The target, a DUF1798 family protein from Bacillaceae, had the sequence: MTENHQLMEYTTKLLEAVEYALDTFYKVKESGVDKDFYEIVRPFANQIKELNDKWKEMATEWVQKSKPDYLNKIQINTAADHIEIISIQAFFTQTSKKRFLDSAKSVKYILQTLLDALKNETK

The starting binder, a nanobody (VHH), had the sequence: EVQLVESGGGLVQPGGSLTLSCAASGFTISDYEMAWYRQAPGKKRELVAFIYGKSLIGYMDSVKGRFTISRDNAKNSVYLQMNSLRAEDTAVYYCAASETGSPELSWGQGTLVTVSS

Here is the predicted structure of the unmutated complex.
């Protein structure tokens, strides 16, 4: 119970982080101005990595125990990798729009799928 | 144009508490990343805490569990609640913002916190 509530919280926070990264991506593209790596990008990316690493461990454990037909360990690992990448890419004008949006969409789908499954379990 | 004004610094004994405030003008803080940094004499400026989005908050390890960053969008202000203060927390504390269209942070002038017996 406490483990599933914590996983729901982390999943929700990562969804917020992806939405923030999307908003940032559009703002950076519009302004044409990259953000400072050391003072802005790296602190953000490091905090997202901390959240993401804990999420990955909890989500992997949940998938192994619950064995849902619609979500597997490979998808969890892929989402974690993409979260790490987009948390940096969002801040730079040279980031490919297609690749960034495809990654964000894929991550959002996986995170929302997990969140919905967790809500159904906790009632 | 963009201004950040810190307040709430002062002299406090070890184990004490202080609340720092940062009033922002010239922009809406809800659209920006907001952070607190500190700089002790002779040291490099270091990140203390930051907030972005609704619930995305981070702290440096040395202050986790003792400091809390928060924002009040209605007052266009950011706060740093500092509890269980230690001598090593003595520093000038700076509010900072990451504004759209700038590659760098915008900084306030700082507020001095002194933790001493």
């Amino acid at each position: 119970m406490t483990e599933n509530h914590q996983l729901m919280e982390y999943t929700t926070k990562l969804l917020e982080a992806v939405e923030y990264a999307l908003d940032t991506f559009y703002k950076v593209k519009e302004s044409g101005v990259d953000k400072d790596f050391y003072e802005i990008v790296r602190p953000f990316a490091n905090q997202i990595k901390e959240l993401n690493d804990k999420w990955k461990e909890m989500a992997t454990e949940w998938v192994q125990k619950s064995k849902p037909d619609y979500l597997n360990k490979i998808q969890i690992n892929t989402a974690a990798d993409h979260i790490e990448i987009i948390s940096i890419q969002a801040f730079f004008t040279q980031t490919s729009k297609k690749r960034f949006l495809d990654s964000a969409k894929s991550v959002k789908y996986i995170l929302q799928t997990l969140l919905d499954a967790l809500k159904n379990e906790t009632k | 144009e963009v201004q950040l004004v810190e307040s709430g610094g002062g002299l406090v004994q070890p184990g004490g508490s202080l609340t720092l405030s940062c009033a922002a003008s010239g922009f809406t803080i809800s659209d920006y990343e907001m952070a607190w940094y500190r700089q002790a004499p002779g040291k490099k400026r270091e990140l203390v805490a930051f907030i972005y989005g609704k619930s995305l908050i981070g702290y440096m390890d040395s202050v986790k569990g003792r400091f809390t960053i928060s924002r009040d969008n209605a007052k266009n202000s950011v706060y740093l609640q500092m509890n269980s203060l230690r001598a090593e927390d003595t520093a000038v504390y700076y509010c900072a913002a990451s504004e759209t269209g700038s590659p760098e942070l915008s900084w306030g002038q700082g507020t001095l916190v002194t933790v001493s017996s």

The site comprised helical target residues, notably Tyr20, Pro43, Phe44 and Gln47, and loop residues between Val33 and Ile40. The binder's CDR1 and CDR2 faced the helical part, while its CDR3 ran along the loop. Residues are numbered sequentially along each chain, not by an antibody scheme. Binding was never measured, and every structure and outcome described here is a computed prediction. Each mutant was made from the best design so far and compared with it.

## Glu104 to Gly

Changing binder Glu104, in CDR3, to Gly was predicted to be deleterious. The glutamate had only grazed target Ile40, yet the mutant could not be placed on the target with confidence. So marginal a contact did not explain the result, although glycine may have made CDR3 too flexible.

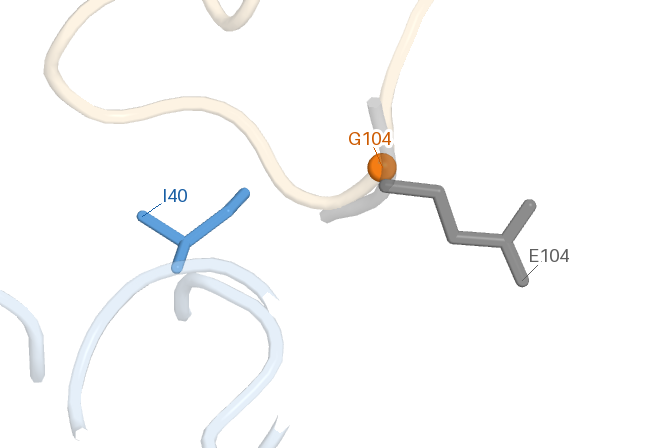
Binder Glu104 to Gly, overlaid on the earlier pose near target Ile40, with the old side chain in gray, the new residue in orange and the target's residues in blue. Each close-up shows one of several predicted models, with close polar atoms joined by dashes; only those that persist from model to model count as bonds in the text.

## Gly58 to Pro

The predicted effect of changing binder Gly58, in CDR2, to Pro was strongly negative. Gly58 had lain just within reach of target Gln47, and with proline no reliable binding mode emerged. Proline restricts the backbone and lacks an amide hydrogen, so it may have distorted this part of CDR2.

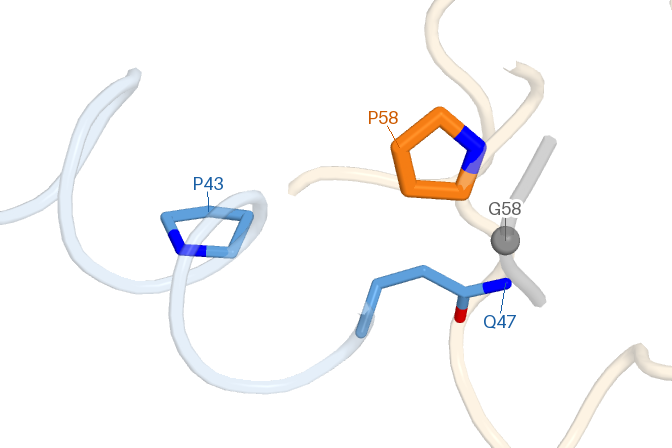
Binder Gly58 to Pro, with target Pro43 and Gln47.

## Glu104 to Phe

A change of binder Glu104 to Phe was predicted to be strongly deleterious. An aromatic ring might have enlarged the faint contact with target Ile40, but the arrangement of the complex became uncertain. Since glycine had also fared poorly, the charge or polarity of glutamate may have mattered in a way its contacts did not reveal.

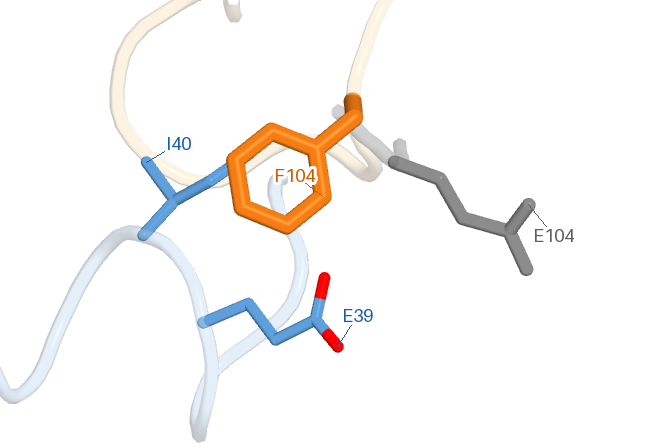
Binder Glu104 to Phe, overlaid on the earlier pose beside target Glu39 and Ile40.

## Ser102 to Asn

Changing binder Ser102, in CDR3, to Asn had a large negative predicted effect. Ser102 had hydrogen-bonded through its backbone to target Lys35, and the mutant had no dependable placement. Asparagine offers the same backbone groups, so its larger side chain may have disturbed the turn that presented them.

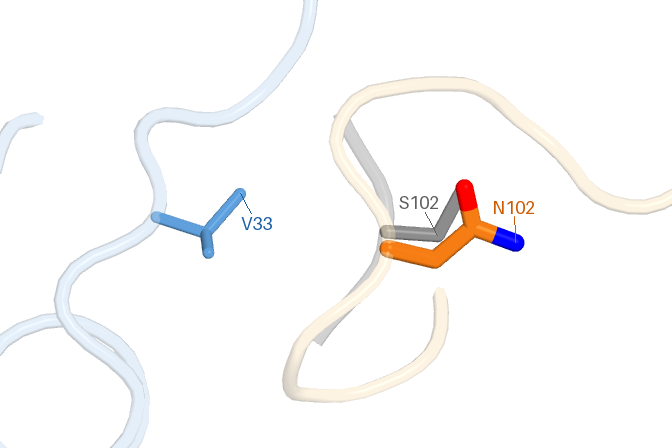
Binder Ser102 to Asn, near target Val33.

## Ser102 to Ile

Binder Ser102 to Ile was predicted to be highly deleterious. The backbone bond to target Lys35 could no longer be assigned, because the whole complex was in doubt. That both a polar and a hydrophobic replacement fared badly suggested that the small size of serine suited this position.

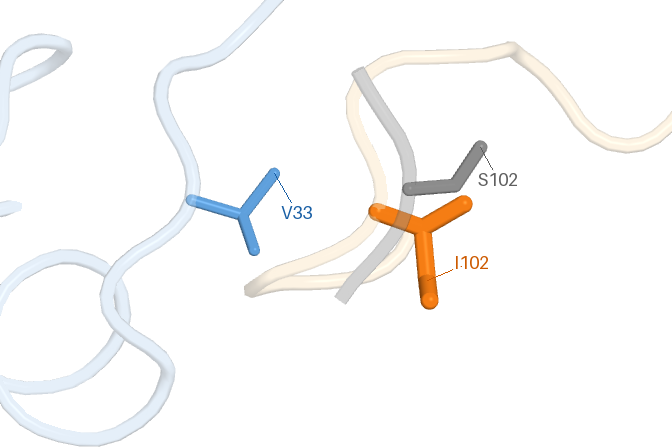
Binder Ser102 to Ile, near target Val33.

## Leu105 to Tyr

The change of binder Leu105, in CDR3, to Tyr was predicted to be beneficial. Tyrosine rested against target Glu39 and Ile40, as leucine had, while binder Leu56 lost its contact with target Lys13. The broad ring may have covered Ile40 and the aliphatic part of Glu39 more fully, with a hydroxyl that tolerated the charged surroundings. This mutant became the best design so far, and Tyr105 was carried forward.

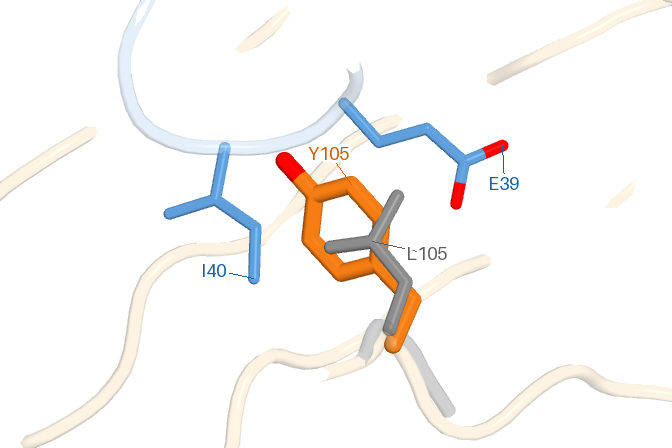
Binder Leu105 to Tyr, with target Glu39 and Ile40.

## Tyr52 to Val

For binder Tyr52 to Val, in CDR2, the predicted effect was strongly negative. In the best design so far, Tyr52 lay against target Tyr20 and Phe44 and hydrogen-bonded to the backbone of target Ile40. The mutant yielded no convincing complex, probably because valine was too short to reach both rings and had no hydroxyl.

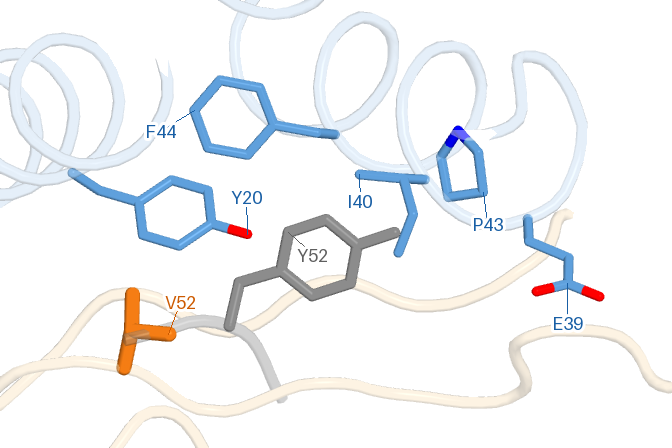
Binder Tyr52 to Val, among target Tyr20, Ile40 and Phe44.

## Tyr105 to Gln

Changing binder Tyr105 to Gln was predicted to be severely deleterious. Tyrosine had covered target Glu39 and Ile40, whereas with glutamine the binder's position was unresolved. Both leucine and tyrosine had supported the interface, which suggested a need for more nonpolar surface than a flexible amide could supply.

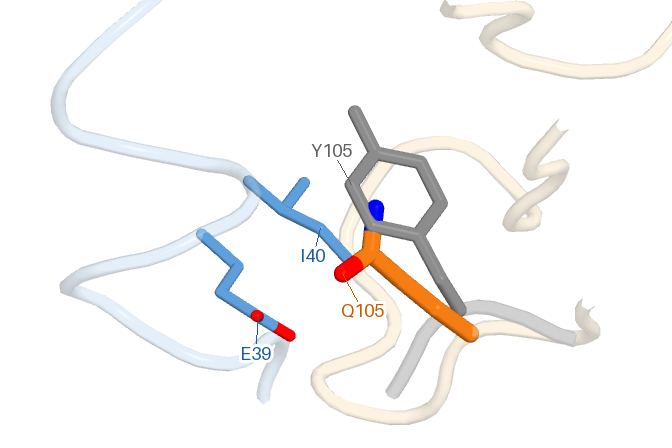
Binder Tyr105 to Gln, overlaid on the earlier pose beside target Glu39 and Ile40.

## Tyr52 to Phe

Binder Tyr52 to Phe had a negative predicted effect. Phenylalanine retained a ring that could meet target Tyr20 and Phe44, but lacked the hydroxyl that had bonded to the backbone of target Ile40, and its placement was uncertain. The penalty was smaller than with valine, consistent with contributions from both ring and hydroxyl.

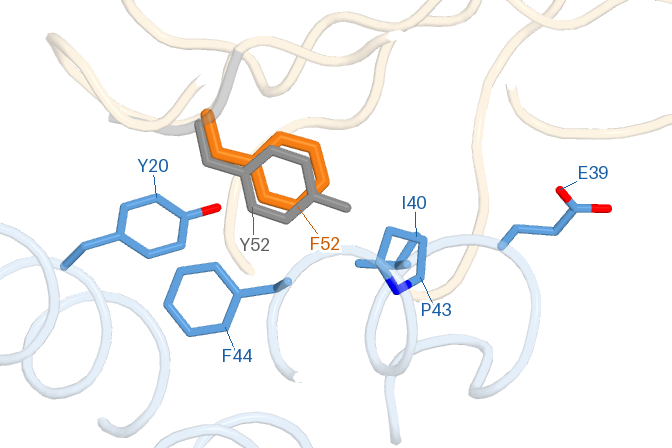
Binder Tyr52 to Phe, among target Tyr20, Ile40 and Phe44.

## Pro103 to Lys

When binder Pro103, in CDR3, was changed to Lys, the predicted effect was large and negative. Proline had sat against target Val33 and shared a main-chain hydrogen bond with target Asp36. No trustworthy complex was obtained with lysine. Although target Asp34 and Asp36 offered opposite charges nearby, any attraction was apparently outweighed, perhaps by the loss of proline's rigidity.

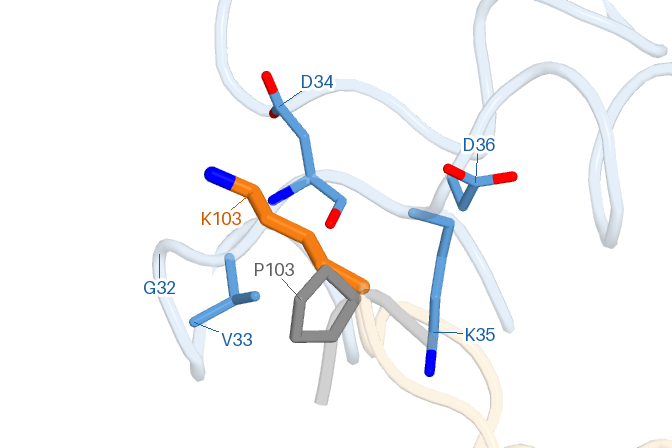
Binder Pro103 to Lys, overlaid on the earlier pose along target Gly32 to Asp36.

## Leu56 to Phe

Binder Leu56 to Phe, in CDR2, was predicted to be strongly deleterious. Leucine had occupied a hydrophobic patch formed by target Ala17, Tyr20 and Phe44, and the mutant could not be positioned reliably. Hydrophobicity alone thus seemed insufficient, as the larger, flat ring may not have fitted between these helical residues.

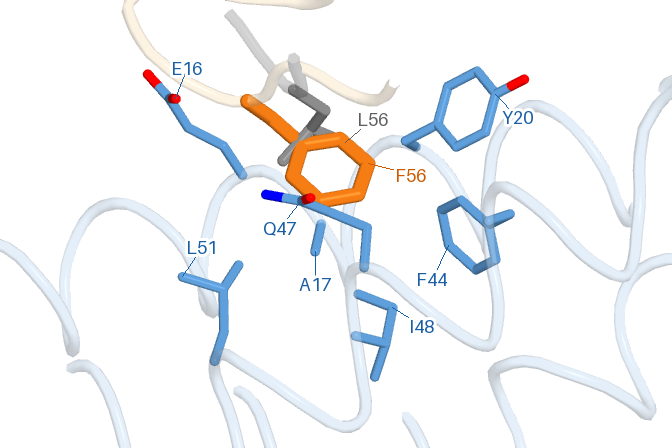
Binder Leu56 to Phe, with target Ala17, Tyr20, Phe44 and their neighbours.

## Tyr52 to Ser

The predicted effect of binder Tyr52 to Ser was strongly negative. Serine kept a hydroxyl, but probably held it too far from the backbone of target Ile40, and it had no ring to set against target Tyr20 and Phe44. The binding mode was left undefined, suggesting that a hydroxyl alone was not enough.

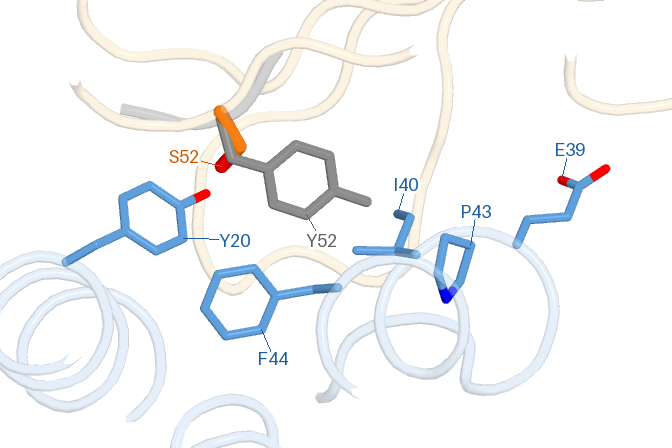
Binder Tyr52 to Ser, overlaid on the earlier pose among target Tyr20, Ile40 and Phe44.

## Pro103 to Leu

Changing binder Pro103 to Leu was predicted to be highly deleterious. Leucine could in principle have preserved the nonpolar contact with target Val33, yet it gave no credible arrangement of the chains. Together with the lysine mutant, this suggested that proline shaped the backbone for pairing with target Asp36.

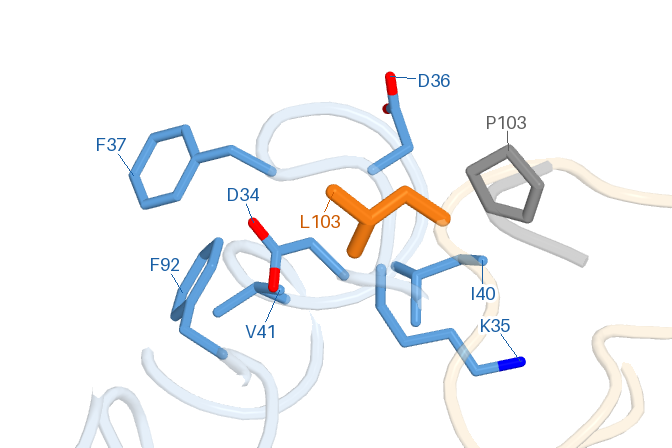
Binder Pro103 to Leu, overlaid on the earlier pose near target Asp34, Lys35, Asp36 and Ile40.

## Ser98 to Met

Binder Ser98 to Met, in CDR3, had a large negative predicted effect. Serine had hydrogen-bonded to target Lys35 while touching target Ile40, and without it the complex was poorly defined. Methionine lacked the hydroxyl for that bond and may also have crowded the space beside the target loop.

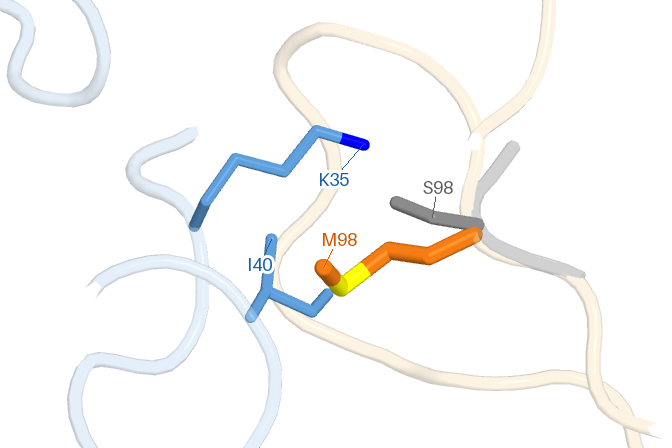
Binder Ser98 to Met, overlaid on the earlier pose beside target Lys35 and Ile40.

## Tyr52 to Met

A change of binder Tyr52 to Met was predicted to be severely deleterious. Methionine is long and hydrophobic, but offered neither an aromatic face for target Tyr20 and Phe44 nor a hydrogen-bond donor for target Ile40, and the binder found no secure position. Of the replacements for Tyr52, phenylalanine had cost least, which pointed to the importance of the ring.

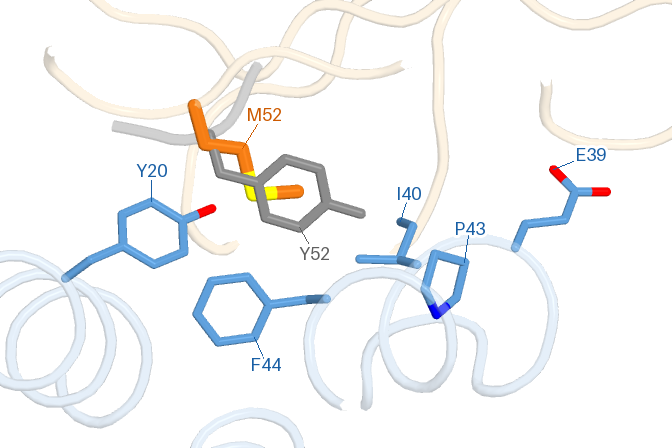
Binder Tyr52 to Met, among target Tyr20, Ile40 and Phe44.

## Phe50 to Ile

For binder Phe50 to Ile, in CDR2, the predicted effect was negative. Phenylalanine had leaned on target Pro43 and Gln47, whereas isoleucine made no consistent contact, and the binder shifted. Binder Tyr52 gained a hydrogen bond to the backbone of target Phe44, and binder Thr100 and Pro103 met target Tyr20 and Ser31, respectively.

However, the backbone bonds from binder Glu99 to target Lys35 and from binder Pro103 to target Asp36 were lost, as was the packing of binder Tyr105 against target Glu39. The ring of Phe50 therefore seemed to help hold the binder in register with the target loop.

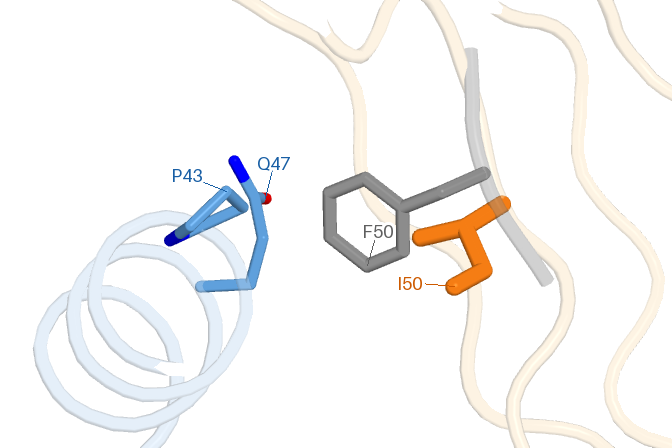
Binder Phe50 to Ile, with target Pro43 and Gln47.

## Glu33 to Asp

Changing binder Glu33, in CDR1, to Asp was predicted to be strongly beneficial. Like glutamate, aspartate hydrogen-bonded to target Tyr20 and lay against it, so the differences arose elsewhere. Binder Leu47 gained packing and a backbone hydrogen bond with target Gln47, and binder Phe50 exchanged target Pro43 for Phe44. Hydrogen bonds from binder Ser55 to target Glu16 and from the backbone of binder Ile57 to target Gln47 were lost.

Being one methylene shorter, aspartate may have held target Tyr20 with less conformational freedom and let the binder settle better against the helices. The change was kept.

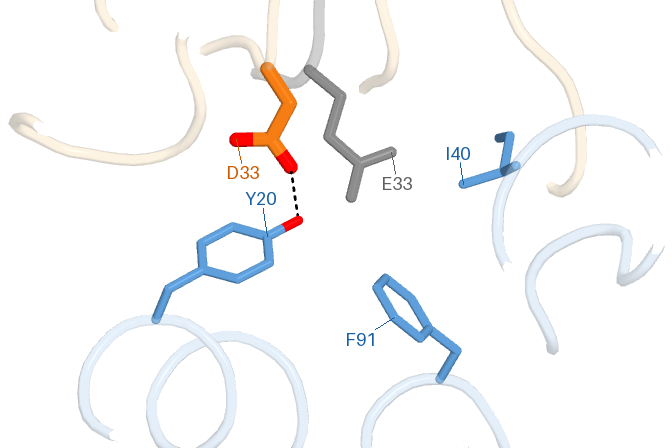
Binder Glu33 to Asp, with target Tyr20, Ile40 and Phe91.

## The resulting design

The best design overall combined Leu105 to Tyr with Glu33 to Asp, and had the sequence: EVQLVESGGGLVQPGGSLTLSCAASGFTISDYDMAWYRQAPGKKRELVAFIYGKSLIGYMDSVKGRFTISRDNAKNSVYLQMNSLRAEDTAVYYCAASETGSPEYSWGQGTLVTVSS

Relative to the start, the predicted effect was strongly positive, and the interface was modelled with confidence. Binder Tyr105 also made a backbone hydrogen bond to target Glu39, and binder Asp61 formed a salt bridge with target Lys54. Some like charges lay close together: binder Asp61, Lys64 and Glu104 were near target Glu50, Lys54 and Asp36, respectively.

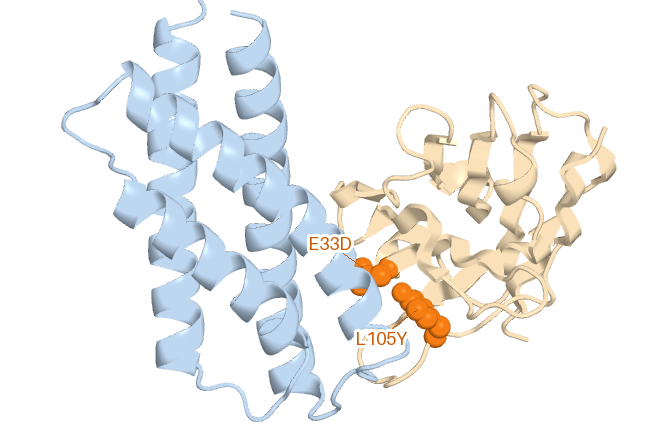
The whole final complex, with the target in pale blue, the binder in pale orange and the changed binder side chains, Asp33 and Tyr105, as orange spheres.

Against the target's helices, the predictions favored a short acidic side chain at binder position 33 to engage target Tyr20, with Phe50, Tyr52 and Leu56 of the binder gathered around target Phe44. Tyrosine was preferred at position 52, although its hydrogen bond to target Ile40 was absent from the final model, leaving the role of the hydroxyl less certain than that of the ring.

Along the target's loop, they favored a CDR3 able to bond through its backbone to target Lys35 and Asp36, with small serines at binder positions 98 and 102, proline at 103, glutamate at 104, and tyrosine at 105 to cover target Glu39 and Ile40. They disfavored removing the binder's rings at 50 and 52, adding bulk at 56, 98 or 102, placing glutamine at 105, and altering backbone freedom at 58, 103 or 104. Overall, the predictions favored keeping each residue's existing partners while refining the length or surface of the side chain that met them.